Engineer: The target is a YgiT-type zinc finger domain-containing protein from Bacteroidota.

Target sequence: MTCLICKSGTYKAGKVTVKLERGSSIVLIKETPAEVCDTCGNYLLDQKTTRAVLKHAKNSFKSGAELEVSKMILA

Starting nanobody: QLQLVESGGGLVQAGGSMRLSCAASRNVALNTVGWHRQAPGKQRELVAKIYIDTITYADSVKGRFTISRDNTKNTVYLQMNSLKVEDTAVYYCAARLFNGNSDYWGQGTQVTVSS

Folding the sequences together gives this model.
């Protein structure tokens, strides 16, 4: 599939570090399964992975940590 | 490509309520999605935006408008209560993809509030 952003690359299966920010808080979730553009690095997550990322990020933001780094674990 | 389609606009009397919907063609749950409006002769202004659990409202709509999201339907809603004539505008849905490199906009839906 042609990349939605750069329109030149192709999405390939891979893993990414998802970075989410809210205020001064940063959450990094390593080894997240994704479709990754081979040219610009833009990526897409499926619904299951998105739900896992959202749940993790919401919990981290509630804790008040300035930085959290973790590895994706899909249930 | 990402497409955003607004619906729910129309004519309403002052004091009334209206709900706008923005359907996204792709998953936008991790993106900032928001509503902007542009009245005739005025600049486009932010009305409300939602990012994960963080919600921001323009001061002019606080307490009257509520933004919400249904991630299973890739849809964002704007519930507008206690509408005023000055809320008359074209309302646009917008989404910012990861890293904020590109904003995507819908075509807009007209909201007209009559006295």
């Amino acid at each position: 599939m042609t990349c939605l952003i750069c329109k030149s690359g192709t999405y390939k299966a891979g893993k990414v570090t998802v970075k989410l920010e809210r205020g001064s808080s940063i959450v990094l979730i390593k080894e997240t399964p994704a479709e990754v553009c081979d040219t610009c690095g833009n990526y897409l997550l499926d619904q299951k992975t998105t739900r896992a990322v959202l749940k993790h990020a919401k919990n981290s933001f509630k804790s008040g940590a300035e930085l959290e780094v973790s590895k994706m674990i899909l249930a | 490509q990402l497409q955003l389609v607004e619906s729910g606009g129309g004519l309403v009397q002052a004091g009334g309520s209206m709900r706008l919907s923005c359907a996204a063609s792709r998953n936008v749950a991790l993106n900032t999605v928001g509503w902007h409006r542009q009245a005739p002769g005025k600049q486009r202004e932010l009305v409300a935006k939602i990012y994960i659990d963080t919600i921001t409202y323009a001061d002019s709509v606080k307490g009257r408008f509520t933004i919400s999201r249904d991630n299973t339907k890739n849809t964002v809603y704007l519930q507008m209560n206690s509408l005023k004539v000055e809320d008359t505008a074209v309302y646009y849905c917008a989404a910012r993809l990861f890293n904020g490199n590109s904003d995507y906009w819908g075509q807009g839906t007209q909201v007209t509030v009559s006295s």

Analyst: Every structure and effect here is computed by a prediction model, with nothing measured in a lab.

Engineer: Is binding impaired by Y51W, in the binder's CDR2, numbering sequentially along each chain?

Analyst: The starting design has no reliable pose, so Y51's contacts are unknown. Predicted binding is enhanced, and this becomes the working design. W51 rests against target L20, E21, R22 and F61, where its larger ring probably covers more nonpolar surface.

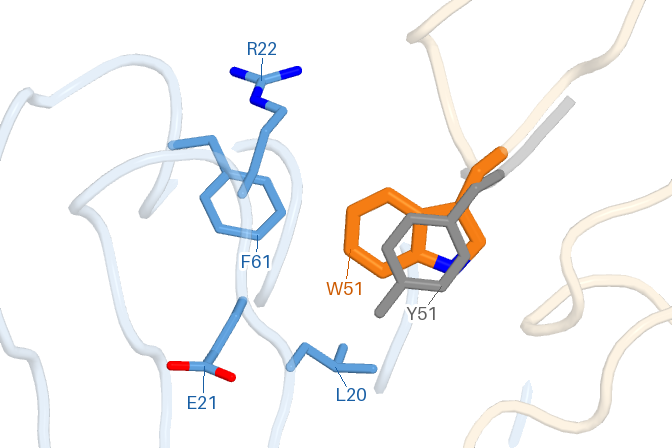
Y51W beside target L20, E21, R22 and F61, with the old side chain gray, the new one orange and target residues blue. These views use one predicted model apiece and draw its polar contacts as dashes; the text goes by what most predictions agree on, which may be fewer bonds.

Engineer: Say we engineer N99Y into CDR3. Gain, loss, or no real change in binding?

Analyst: N99 lies against target Y43 and hydrogen-bonds to its backbone. The prediction is a large loss, with no dependable pose. A bulky ring probably cannot reproduce the short amide's bond.

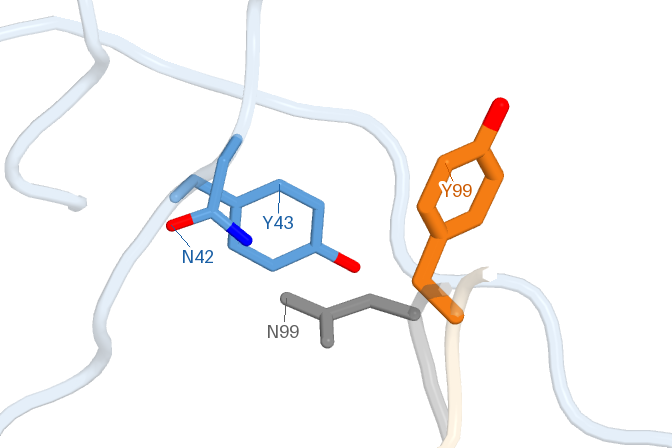
N99Y laid onto the earlier design's pose, near target N42 and Y43.

Engineer: How would you characterise the impact of W51R with F98D on the bound state?

Analyst: W51 covers the target patch around F61, while F98 in CDR3 contacts target L20 and Y43. The modelled bound state is greatly destabilised, and its geometry is uncertain. Replacing aromatics with charges likely sacrifices nonpolar packing, though either swap could be responsible.

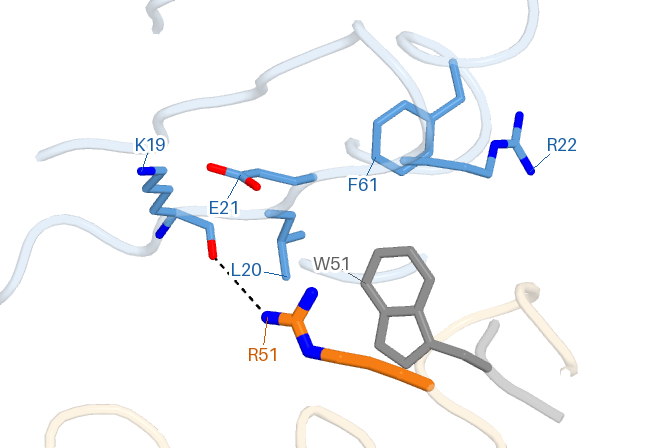
W51R with target K19, L20, E21, R22 and F61.

Engineer: What do V33M and T54E do to the strength of the complex?

Analyst: V33 in CDR1 has no consistent contact, and T54 in CDR2 grazes target R22. The pair is predicted to strengthen it, and both are kept. M33 still lacks a partner, but E54 packs against R22 and forms a salt bridge. Binder N27 gains packing and a hydrogen bond with target T50, and W51's backbone bonds to R22. Charge pairing is a plausible reason, though not isolated.

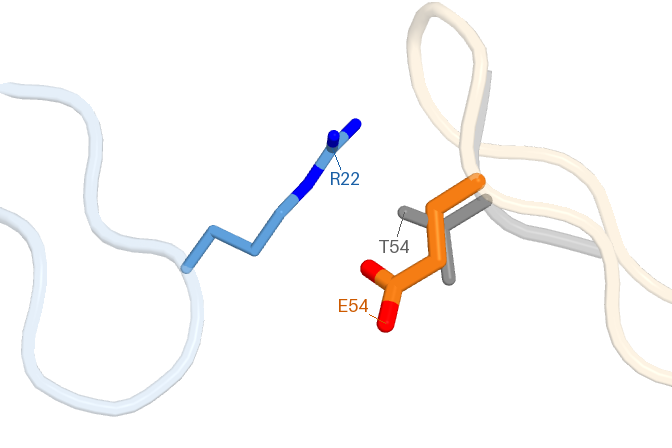
T54E beside target R22.

Engineer: Any binding penalty from N27G with L30K, in CDR1?

Analyst: N27 hydrogen-bonds to Q47 and T50 on a target helix, where L30 nestles against T50, V53 and L54. Yes, a heavy predicted penalty, leaving no credible pose. Glycine removes the bonding amide and lysine brings charge to a greasy patch; either might explain it.

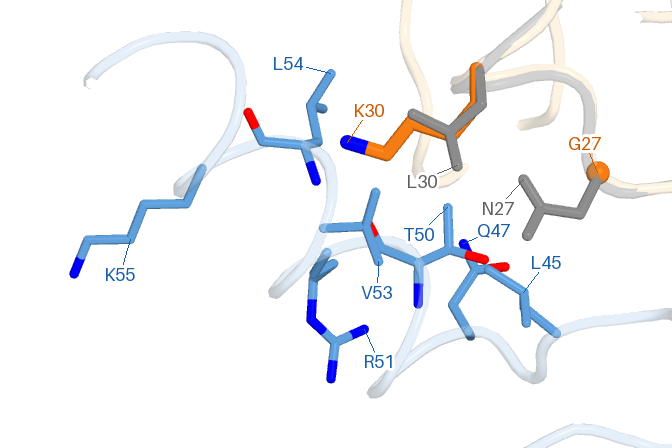
L30K and N27G laid onto the earlier pose, near target Q47, T50, V53 and L54.

Engineer: Is binding impaired by A29Y, W51Y, E54D and N99L together?

Analyst: A29 in CDR1 brushes target T50 and L54. W51 covers its patch, E54 pairs with target R22, and N99 bonds to target Y43. Yes, predicted binding is severely impaired, with no clear placement. Shrinking the ring, shortening the acid and removing the amide could each contribute, as could crowding at 29.

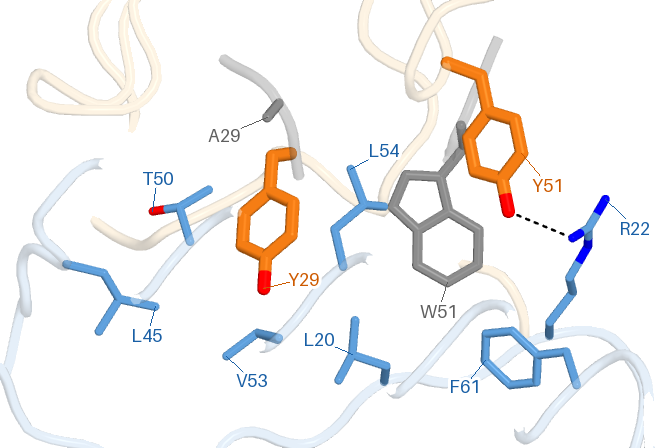
W51Y and A29Y with target L20, R22, T50, L54 and F61.

Engineer: Say we introduce L30H alone. Gain, loss, or no real change?

Analyst: L30 sits on target T50, V53 and L54. A large loss is expected, and no trustworthy pose remains. Histidine's polar, flat ring seems a poor substitute for leucine on this hydrophobic helix face.

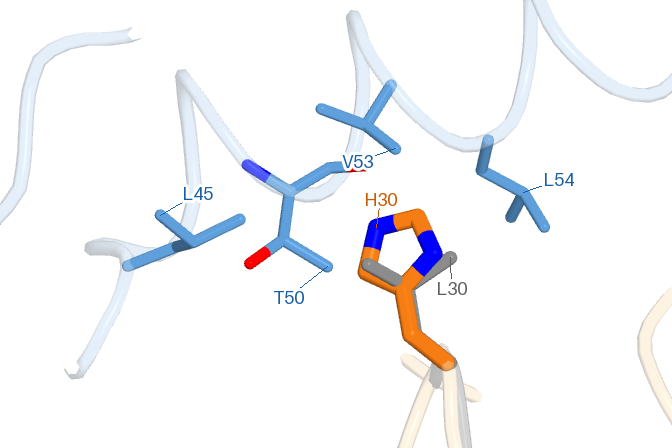
L30H laid onto the earlier pose, near target L45, T50, V53 and L54.

Engineer: How do G100A and N101D affect the bound state?

Analyst: Neither CDR3 residue touches the target consistently beforehand. The computed bound state is stabilised, so both join the working design. A100 now meets target I5, while D101 has no regular partner. The added methyl may supply useful packing, but the swaps' contributions aren't separated.

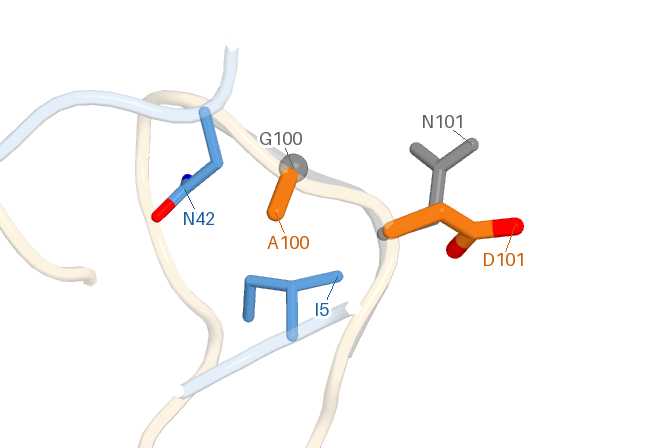
G100A and N101D with target I5 and N42.

Engineer: What do N99W and A100Q do to the complex's strength?

Analyst: N99 holds target Y43's backbone, and A100 leans on target I5. They weaken it sharply in the prediction, leaving the contacts unresolved. That fits a need for asparagine at 99, although polar glutamine may also suit I5 poorly.

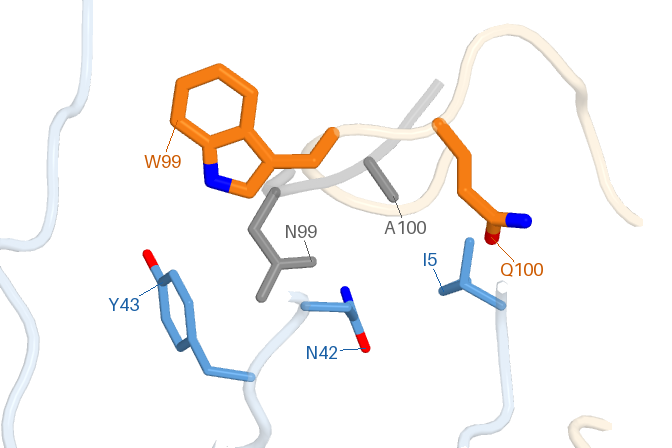
N99W and A100Q laid onto the earlier pose, near target I5, N42 and Y43.

Engineer: Any binding penalty from R26V, D53W, F98D and A100W?

Analyst: R26 in CDR1 lies on target L4, and D53 in CDR2 forms a salt bridge with target R22. F98 and A100 contact target Y43 and I5 respectively. Yes, a large computed penalty, without a reliable pose. Losing a charge pair or aromatic packing could explain it, but no single swap can be blamed.

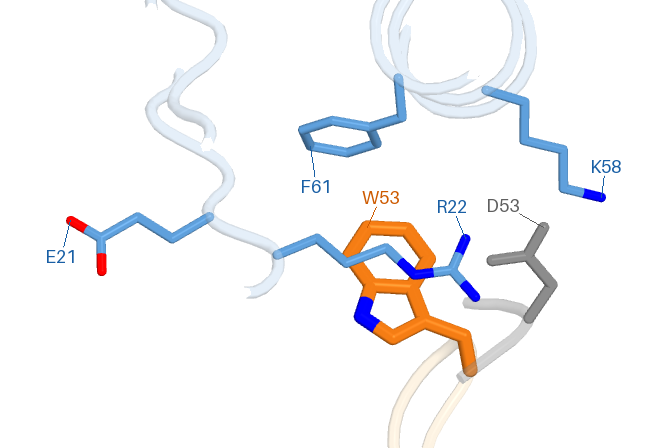
D53W with target E21, R22, K58 and F61.

Engineer: Is binding impaired by L97I with A100H?

Analyst: In CDR3, L97 skims target I5 and A100 packs against it. Yes, modelled binding is strongly impaired. H100 still meets I5, but I97 has no consistent contact. Binder N27 loses its packing on target T50, and W51 its backbone bond to target R22. The altered loop may shift the whole binder.

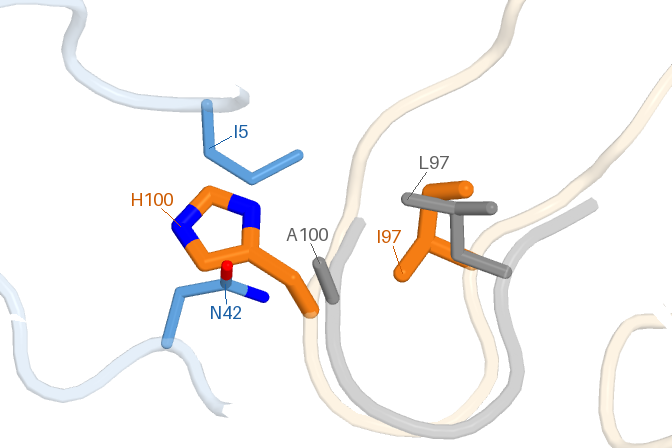
A100H and L97I with target I5 and N42.

Engineer: Say we put in L30I and D53E. Gain, loss, or no real change?

Analyst: L30 contacts the target helix, and D53 pairs with target R22. A large predicted loss, with no convincing pose. Both swaps preserve chemical character, which suggests that branching at 30, reach at 53, or both matter.

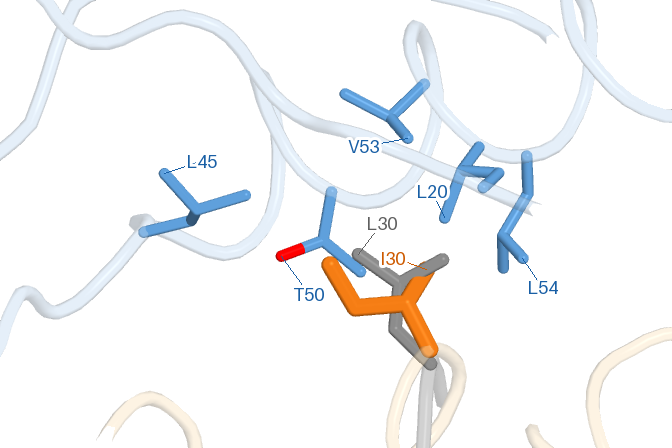
L30I with target L20, L45, T50, V53 and L54.

Engineer: How would you characterise the impact of S102T on the bound state?

Analyst: S102 in CDR3 only brushes target I5. The predicted bound state is essentially unaltered, so the working design keeps serine. Threonine touches I5 just as lightly, its extra methyl apparently adding little.

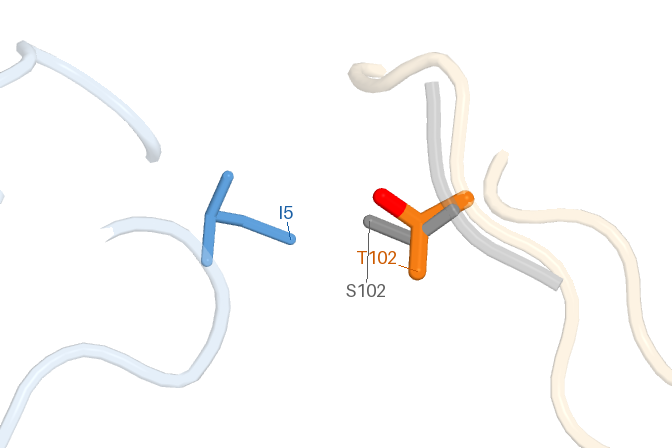
S102T beside target I5.

Engineer: What do W51Y and I55T do to the strength of the complex?

Analyst: W51 contacts target L20, E21, R22 and F61; I55 in CDR2 has no regular partner. The modelled complex is much weaker. Y51 trades that packing for a hydrogen bond to E21's backbone, and T55 stays unengaged. Binder N27 and L30 gain contacts with target L45, but N99 lets go of target Y43, and A100 of target I5. The smaller ring may seat the binder differently.

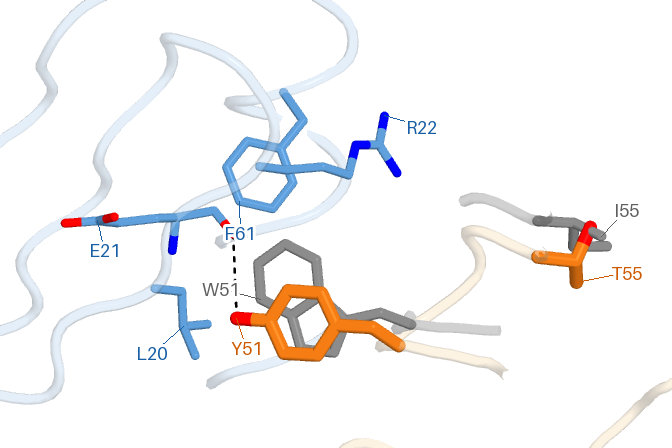
W51Y and I55T with target L20, E21, R22 and F61.

Engineer: Any binding penalty from I55T alone?

Analyst: I55 makes no lasting contact. No penalty is predicted, and no real bonus either, so isoleucine stays. T55 is equally uninvolved, which points to W51Y as the cause of the previous variant's loss.

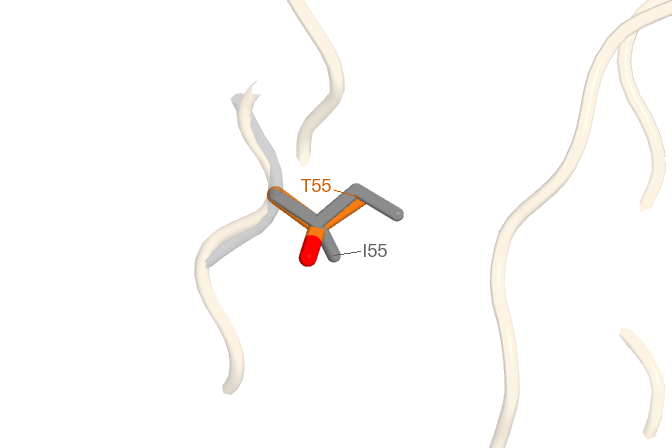
I55T, with no target residue close enough to be drawn.

Engineer: Is binding impaired by A29G, N31D, S102T and D103A together?

Analyst: A29 grazes target T50 and L54, and S102 target I5. N31 in CDR1 and D103 in CDR3 lack consistent contacts. Predicted binding is enhanced, and all four are kept. T102 now packs against I5, G29 still only grazes the helix, and D31 and A103 remain unengaged.

Binder N27 gains a bond to target L45's backbone and packing on target Q47, and framework N74 bonds to Q47, while W51's backbone bond to target R22 is lost. Glycine may let CDR1 settle differently, but no swap earns individual credit, and S102T alone made little difference.

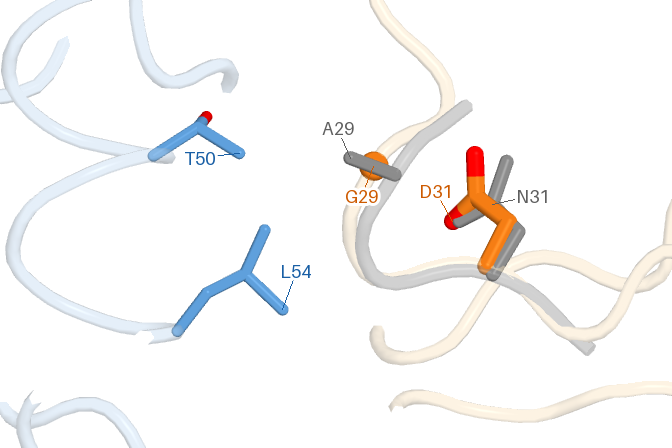
A29G and N31D with target T50 and L54.

Engineer: Which design comes out best overall?

Analyst: That variant, carrying A29G, N31D, V33M, Y51W, T54E, G100A, N101D, S102T and D103A. It is predicted to bind far better than the start, with a confidently modelled interface.

Final sequence: QLQLVESGGGLVQAGGSMRLSCAASRNVGLDTMGWHRQAPGKQRELVAKIWIDEITYADSVKGRFTISRDNTKNTVYLQMNSLKVEDTAVYYCAARLFNADTAYWGQGTQVTVSS

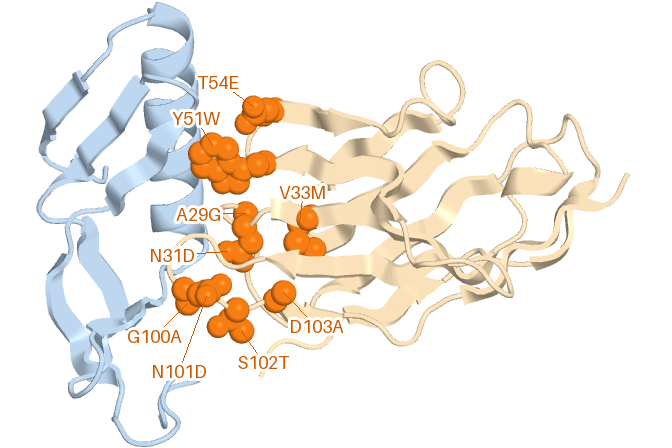
The whole final complex, target pale blue and binder pale orange, with side chains that differ from the start as orange spheres.

Engineer: What does this target want from a binder?

Analyst: The predictions most clearly favor tryptophan at binder position 51 against target L20, E21, R22 and F61, leucine at 30 on the hydrophobic helix face, and asparagine at 99 to bond with target Y43's backbone.

Less directly, combined swaps support acidic D53 and E54 around target R22, aromatic F98 on target L20 and Y43, hydrogen-bonding N27 by target L45 and T50, and small A100 against target I5. The modelled interface also places binder R26 on target L4, I52 on target L54 and K58, N74 by target Q47, and T102 on target I5, though their necessity is unproven.

The predictions disfavor tyrosine at 51, histidine at 30 and bulky rings at 99, and probably also charges on the nonpolar patches or large residues at 100. Even conservative swaps deserve caution where side chains pack closely.